# Minibinder mutations against an Acidobacteriota fibronectin type-III domain-containing protein

The target is a fibronectin type-III domain-containing protein from an Acidobacteriota bacterium.

Target sequence: MTKKSMLVLLAMASVPVWAVLDHPTLIAKATETPSVILSLERGTPVQGDTFHHFKIYRRLVEAGGCGMDADDVQATPRSLPWTDTHVFDYYHYAYQVTAVATDGSESARSNCVIVKIP

Starting minibinder: QLSPDDLAALKNAKDVRFNPRKGRIGVPLKSQRPYTLKFPPKENAPAAPPRDVSLEEAKEIVREQVGMDWDEYVRRLAA

The two are predicted to dock like this:
Amino acid sequence: MTKKSMLVLLAMASVPVWAVLDHPTLIAKATETPSVILSLERGTPVQGDTFHHFKIYRRLVEAGGCGMDADDVQATPRSLPWTDTHVFDYYHYAYQVTAVATDGSESARSNCVIVKIP
Amino acid sequence: QLSPDDLAALKNAKDVRFNPRKGRIGVPLKSQRPYTLKFPPKENAPAAPPRDVSLEEAKEIVREQVGMDWDEYVRRLAA
């Protein structure tokens, strides 16, 4: 999988001069606890020198899913993996994350991952 | 510590999910967190997966498996 070519295209298309963190690539795994474990895809860098925290967005799919906004922020952990315990059995949840720099700038949103709680 | 909107969501619950195996009912709240009502599962709980139930069915489940009406059960759990 060649996600590096997407990064090169973005660098050529515009002036990414804001030193805005690269958006995360999100993996979500549901458990029967119930919970969702959120992690970054292996090998996808988040620019670390200015990194401060992640924002975790979650919305019930029945309530609109991937059309999330600022009211859908559920947590601001300093690292991933991070576990969401505020989920319930058999619901579908949509997740996105962003990286927030020390100057408060927020990356673009990750891919939206939909998980079903077993 | 539920807000008035979240209490109303419990009292007029929609999209309710019941897990017979684990003995719990989940209700979506306006705060977008589920409210979870837990109770002992029945002996020999069925292998059936969690399912949607109407508010009426949820009230029946609580009466049968907790011995309380829905409003009283929710009030006690919300306190």
């Amino acid at each position: 999988m060649t996600k590096k070519s997407m990064l090169v295209l973005l660098a050529m298309a515009s002036v990414p001069v804001w030193a805005v963190l690269d958006h995360p690539t999100l993996i979500a795994k549901a458990t029967e606890t119930p919970s969702v474990i959120l992690s970054l895809e292996r090998g996808t860098p988040v620019q670390g020198d200015t990194f401060h925290h992640f924002k975790i967005y979650r919305r019930l799919v029945e309530a609109g899913g991937c059309g999330m906004d600022a009211d859908d922020v559920q947590a601001t952990p300093r690292s991933l993996p991070w576990t969401d315990t505020h989920v319930f059995d058999y619901y579908h949840y949509a997740y996105q994350v962003t990286a927030v720099a020390t100057d408060g700038s927020e990356s673009a949103r990750s891919n939206c991952v939909i998980v079903k709680i077993p | 510590q539920l807000s008035p909107d979240d209490l109303a969501a419990l009292k007029n619950a929609k999209d309710v999910r019941f897990n017979p195996r684990k003995g719990r009912i989940g209700v979506p709240l306006k705060s977008q967190r589920p409210y979870t009502l837990k109770f002992p599962p029945k002996e020999n709980a069925p292998a059936a997966p969690p399912r949607d139930v109407s508010l009426e069915e949820a009230k029946e489940i609580v009466r049968e498996q907790v011995g309380m009406d829905w409003d009283e059960y929710v009030r006690r759990l919300a306190a």

All structures and binding outcomes here are computed, not measured.

## Ile25Lys

Ile25, in the binder's second strand, only grazes target Phe88. The model estimates that Ile25Lys diminishes binding relative to the starting design, which is the initial template. The mutant has no reliable placement on the target, perhaps because a charge is poorly suited to a position beside an aromatic ring.

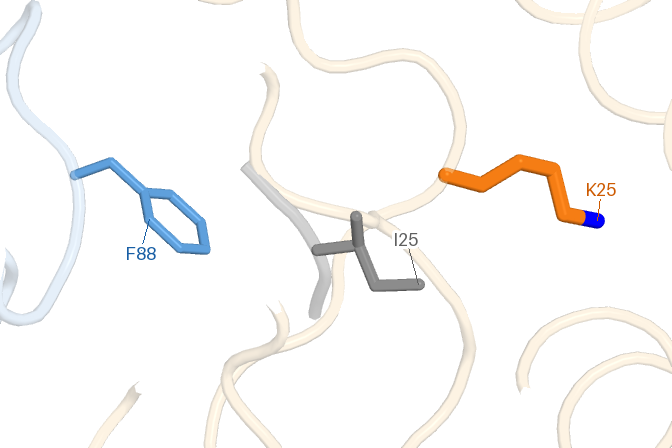
Ile25Lys overlaid on the template's pose near Phe88, with the old side chain gray, the new one orange and target residues blue. Only one of the repeated predictions is pictured each time, with dashes for its possible hydrogen bonds; the text follows the consensus of the predictions, so the two can differ.

## Arg33Leu

The binder is changed by Arg33Leu, replacing a third-strand arginine that rests against target His86. What follows for predicted binding is impairment, and the pose becomes uncertain. Leucine may lack the reach and polar tip that suit this histidine.

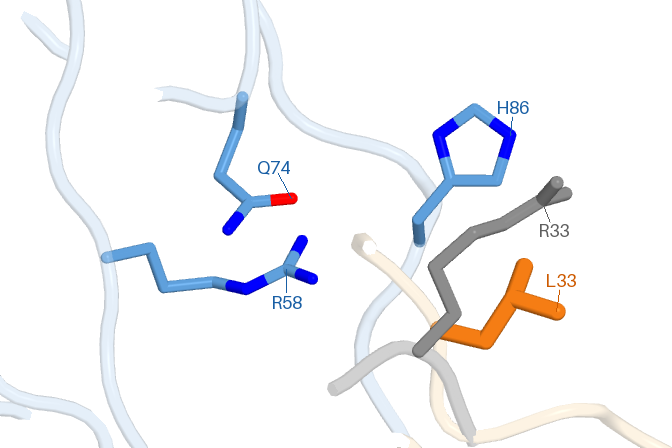
Arg33Leu with target Arg58, Gln74 and His86.

## Arg24Val

Binder Arg24, in the second strand, forms a salt bridge with target Asp89, hydrogen-bonds to the Thr33 backbone and lies against Phe88. Set against the template, Arg24Val is a weaker predicted binder. No dependable complex emerges, plausibly because valine can supply neither polar interaction.

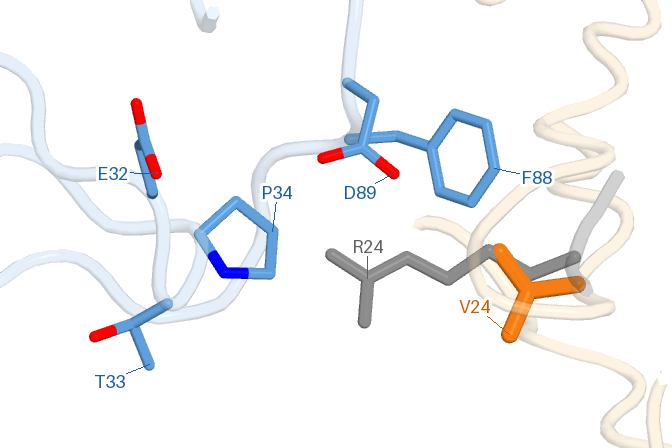
Arg24Val with target Glu32, Thr33, Pro34, Phe88 and Asp89.

## Gln32Gly

Binder Gln32, in the third strand, hydrogen-bonds through its backbone to target Arg58. Should Gln32Gly be adopted, the target is expected to be held about equally tightly. Glycine just brushes target Arg58 and Tyr93, while binder Asp15 comes near the like-charged target Glu62. The glutamine side chain seems dispensable in this template, which stays unchanged.

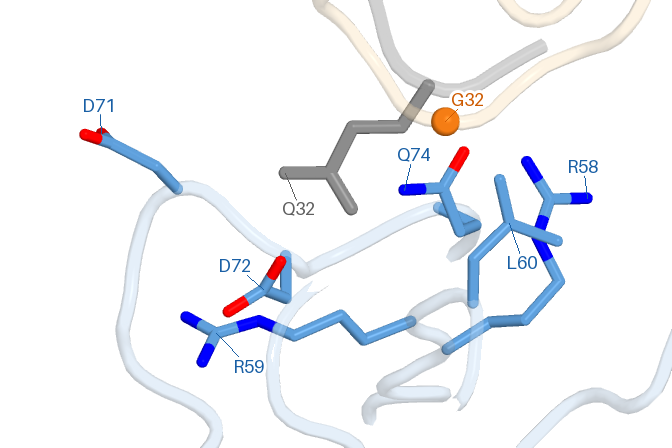
Gln32Gly with target Arg58, Arg59, Leu60, Asp71, Asp72 and Gln74.

## Pro50Phe

Pro50 sits in a binder loop, against target Asp89 and Tyr90. The model estimates that Pro50Phe reduces binding, and it cannot settle on a pose. Phenylalanine might stack with a tyrosine, but here losing proline's compact, rigid ring probably matters more.

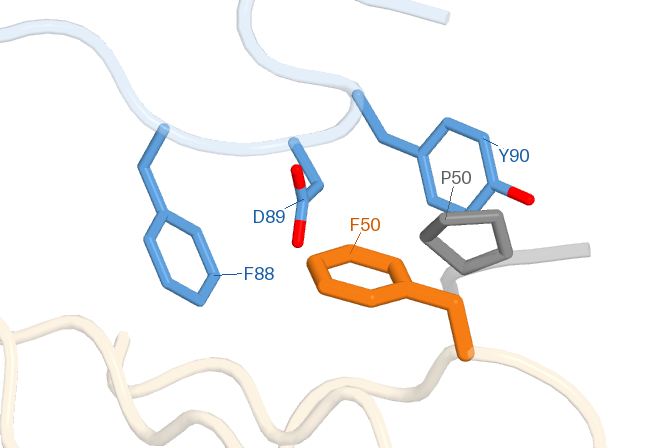
Pro50Phe with target Phe88, Asp89 and Tyr90.

## Asn19Asp

Asn19Asp alters a first-strand binder residue that touches and hydrogen-bonds to target Asp89. The predicted result is impaired binding, with no trustworthy pose. Aspartate keeps the shape but exchanges a hydrogen-bond donor for a negative charge, which likely repels Asp89.

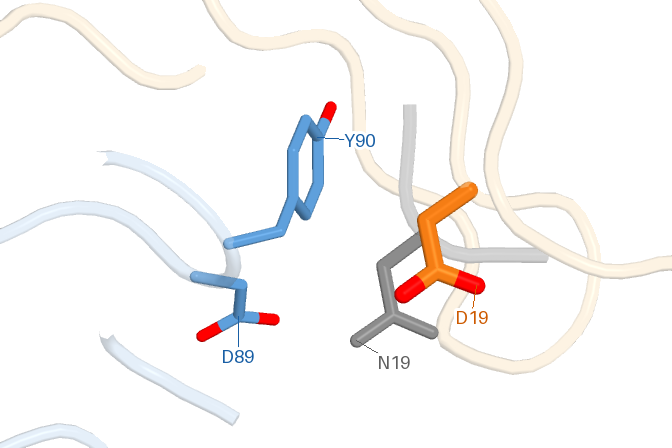
Asn19Asp with target Asp89 and Tyr90.

## Arg24Ser

Arg24Ser puts a small hydroxyl side chain where the binder's arginine spans target Thr33, Phe88 and Asp89. This mutant is predicted to bind more weakly than the template. Its placement is unresolved, suggesting that polarity is insufficient without arginine's length and charge.

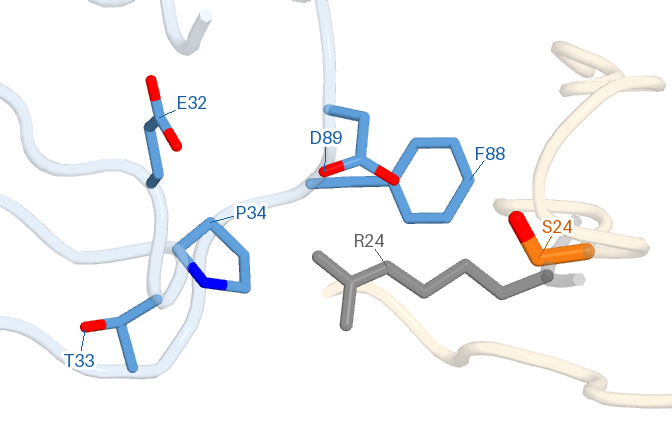
Arg24Ser with target Glu32, Thr33, Pro34, Phe88 and Asp89.

## Arg24Ile

Arg24Ile offers a larger hydrophobic group at the same binder position, beside target Phe88 and Asp89. With it, the target is expected to be held more weakly. The pose is again uncertain. All three replacements remove the means to form the salt bridge, a likely shared cause.

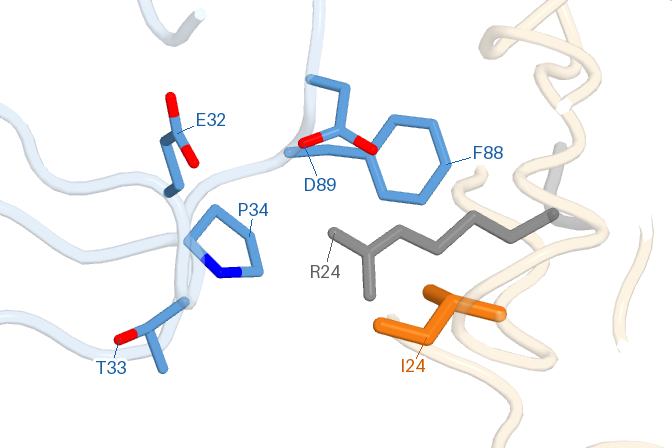
Arg24Ile with target Glu32, Thr33, Pro34, Phe88 and Asp89.

## Asn19Gln

Asn19Gln lengthens the binder side chain that hydrogen-bonds to target Asp89 while keeping its amide. The model estimates diminished binding and finds no convincing arrangement. The extra methylene may carry the amide past its partner.

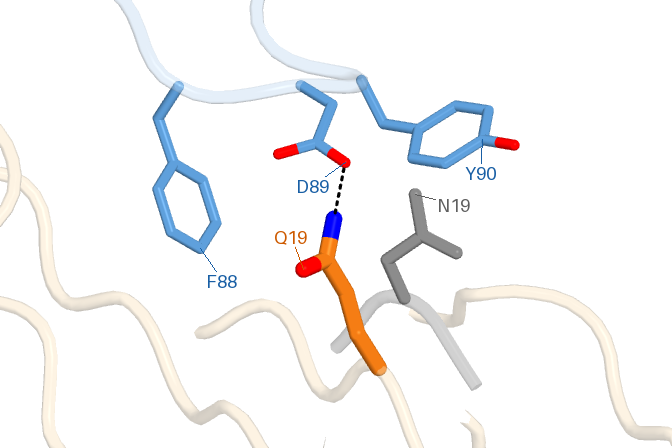
Asn19Gln with target Phe88, Asp89 and Tyr90.

## Asn19Lys

The binder is changed by Asn19Lys, placing a positive charge where asparagine meets target Asp89. Predicted binding suffers, and the complex is poorly defined. Even a complementary charge does not substitute, so the position appears to need a short, neutral donor.

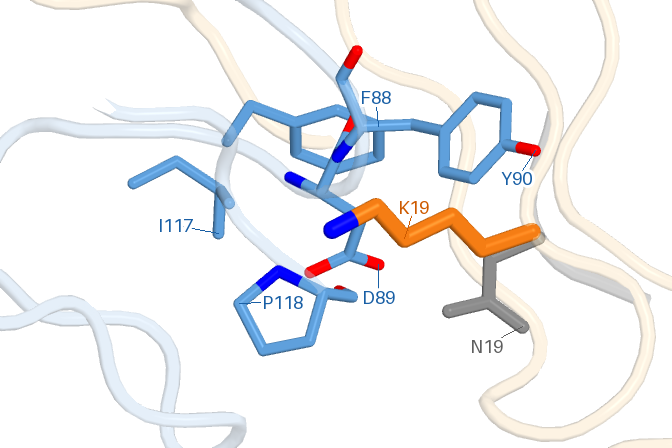
Asn19Lys overlaid on the template's pose, with target Phe88, Asp89, Tyr90, Ile117 and Pro118.

## Thr36Val

Thr36, in the binder's third strand, leans on target Phe88. Compared with the template, Thr36Val is a stronger predicted binder. Valine keeps that contact, although binder Arg17 loses its hydrogen bond to the target Tyr90 backbone. Swapping a hydroxyl for a methyl preserves the branched shape and probably gives the aromatic ring a better nonpolar partner. This mutant becomes the template.

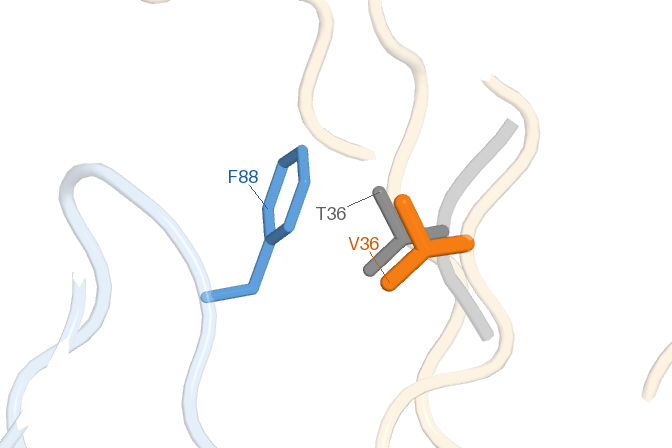
Thr36Val with target Phe88.

## Ile25Met

Ile25Met puts a flexible, nonpolar side chain at the binder position that skims target Phe88. With this mutation, the target is expected to be held more tightly. Methionine itself still makes only marginal contact. Binder Arg17 regains its bond to the target Tyr90 backbone, and binder Gln32 meets target Leu60 while losing its bond to Arg58. Binder Pro50 leaves target Asp89.

The direct contact does not explain the gain. An uncharged, unbranched residue may let the binder's strands settle differently. Ile25Met joins Thr36Val in the template.

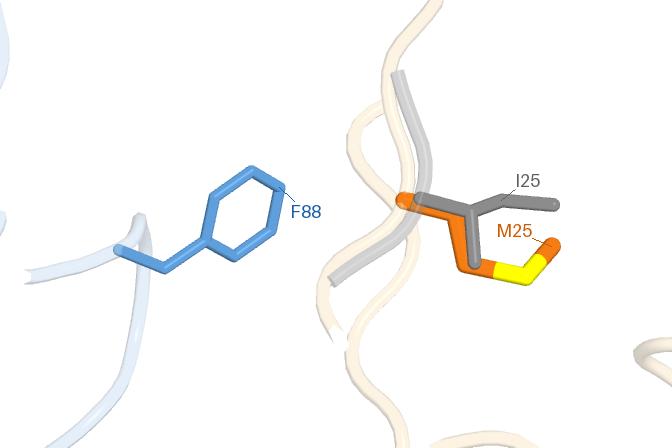
Ile25Met with target Phe88.

## Gly26Ala

Gly26, in the binder's second strand, hydrogen-bonds through its backbone to target Tyr91. The model estimates that Gly26Ala sharply diminishes binding. Alanine keeps the bond and adds contact with target Phe88, but binder Pro28 leaves Tyr91 and binder Arg33 loses a hydrogen bond to target His86. The methyl may act as a wedge where the surfaces need to approach closely.

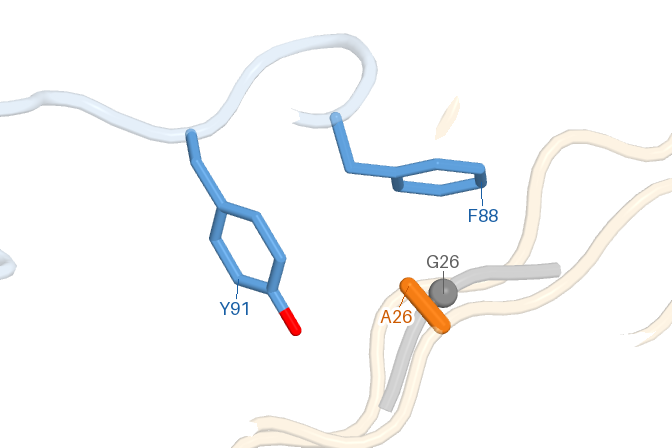
Gly26Ala with target Phe88 and Tyr91.

## Arg33Glu

Arg33Glu reverses the charge of a binder residue that, in this template, both touches and hydrogen-bonds to target His86. What follows is a large predicted impairment, without a credible pose. Since neutral leucine also lowers predicted binding, losing arginine's long, hydrogen-donating side chain is probably part of the cause.

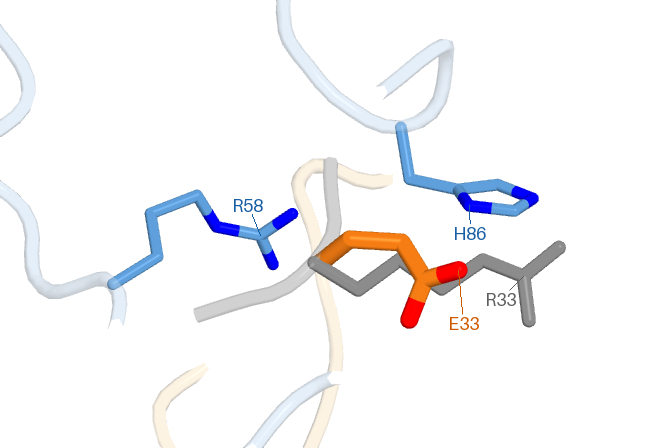
Arg33Glu with target Arg58 and His86.

## Pro34Gln

Binder Pro34, in the third strand, lies along target His86, Val87 and Phe88. Against the template, Pro34Gln is a stronger predicted binder. Glutamine retains these contacts and adds backbone hydrogen bonding with His86, including a main-chain-to-main-chain bond. Proline has no backbone NH, so replacing it plausibly lets the strand pair with this target loop.

Elsewhere, binder Arg24 reaches target Pro34, and binder Gln32 recovers its bond to target Arg58. Binder Arg17 shifts its hydrogen bond from the target Tyr90 backbone to that of Asp89 and loses its salt bridge with Glu62. Binder Asp15 gives up its bond to target Tyr91. The template now carries Ile25Met/Pro34Gln/Thr36Val.

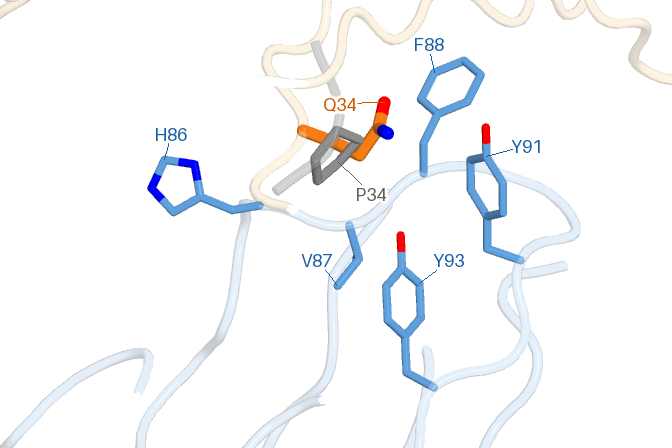
Pro34Gln with target His86, Val87, Phe88, Tyr91 and Tyr93.

## Gln32Ile

Binder Gln32 now touches target Leu60 and hydrogen-bonds to its backbone, besides bonding to Arg58. Should Gln32Ile be adopted, the target is expected to be held far more weakly. Only the Arg58 bond survives at this position. Hydrogen bonds from binder Arg17, Ser31 and Gln34 to target Asp89, Gln74 and His86, respectively, are also lost.

Glycine is tolerated in the starting design, so isoleucine's branched bulk may be the problem, or glutamine may matter more now that it engages Leu60.

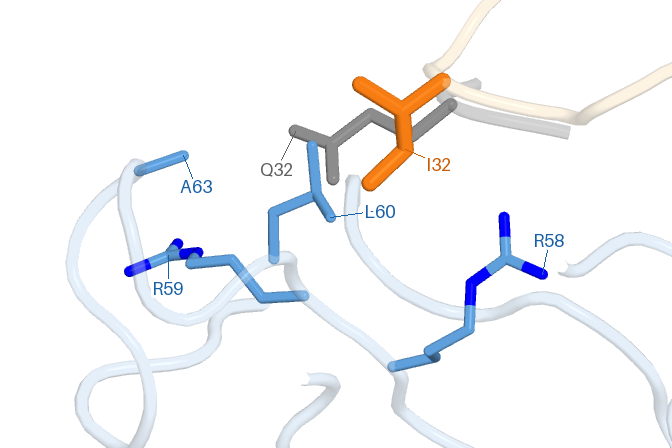
Gln32Ile with target Arg58, Arg59, Leu60 and Ala63.

## Gly26Ala with Gln34 present

In the current template, binder Gly26 has only a glancing contact with target Phe88. The model estimates that Gly26Ala greatly reduces binding here too, this time leaving the pose undetermined. The repeat suggests that glycine matters for its small size or backbone freedom, however little it touches.

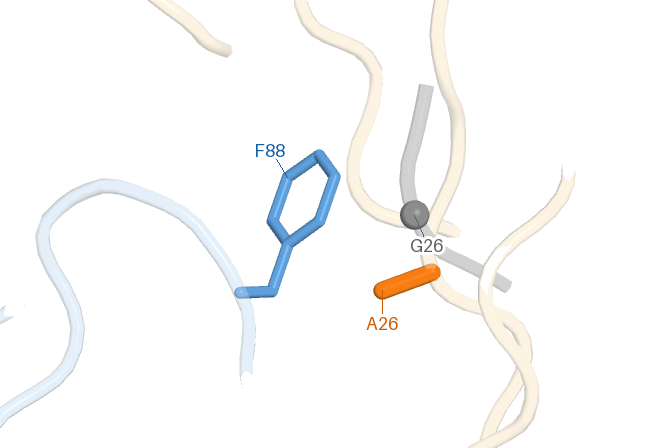
Gly26Ala with target Phe88.

## Pro50Ala

The binder is changed by Pro50Ala, trimming the loop residue that now rests on target Tyr90. Predicted binding is heavily impaired. Alanine still meets Tyr90, but binder Gln34 loses its packing and a backbone hydrogen bond with target His86, and binder Lys38 loses its bond to the target Thr33 backbone. With both larger and smaller replacements disfavored, proline's rigidity likely helps position the wider interface.

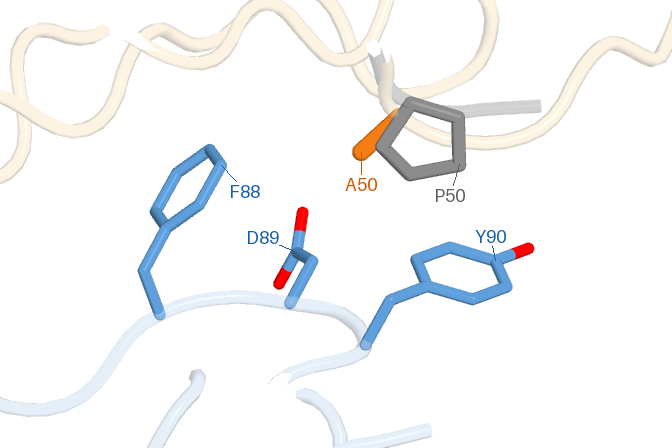
Pro50Ala with target Phe88, Asp89 and Tyr90.

## The resulting design

The best design is Ile25Met/Pro34Gln/Thr36Val. It is predicted to bind far better than the starting design, with a confidently modelled interface.

Final sequence: QLSPDDLAALKNAKDVRFNPRKGRMGVPLKSQRQYVLKFPPKENAPAAPPRDVSLEEAKEIVREQVGMDWDEYVRRLAA

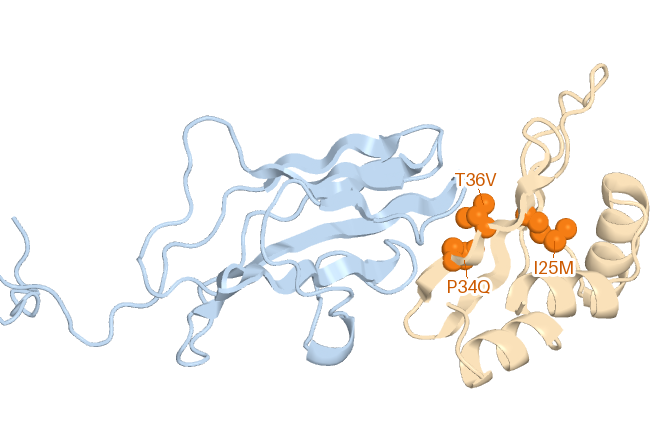
The final complex, with the target pale blue, the binder pale orange and side chains that differ from the start shown as orange spheres.

## What this target wants from a binder

The predictions favor a binder whose strands cover the target from His86 to Tyr91. Target Phe88 is central, contacted by binder Arg17, Arg24, Gln34 and Val36, and position 36 does better with nonpolar valine than with threonine. Beside target His86, the model favors arginine at binder position 33 and a backbone free to hydrogen-bond at 34. Glutamine serves there, though it is the only replacement tested.

At target Asp89, the preferred partners are the short, neutral amide of binder Asn19 and the long, positive Arg24, which also reaches the target backbone at Glu32 and Thr33. Binder Gln32 suits the edge formed by target Arg58 and Leu60. Methionine at binder position 25, glycine at 26 and proline at 50 appear to help by shaping the fit.

The predictions argue against shortening or neutralizing binder Arg24, charging or lengthening Asn19, and placing lysine at 25, isoleucine at 32, or leucine or glutamate at 33. They also disfavor replacing Pro50 or adding even a methyl at 26, where an extra contact comes with much weaker predicted binding.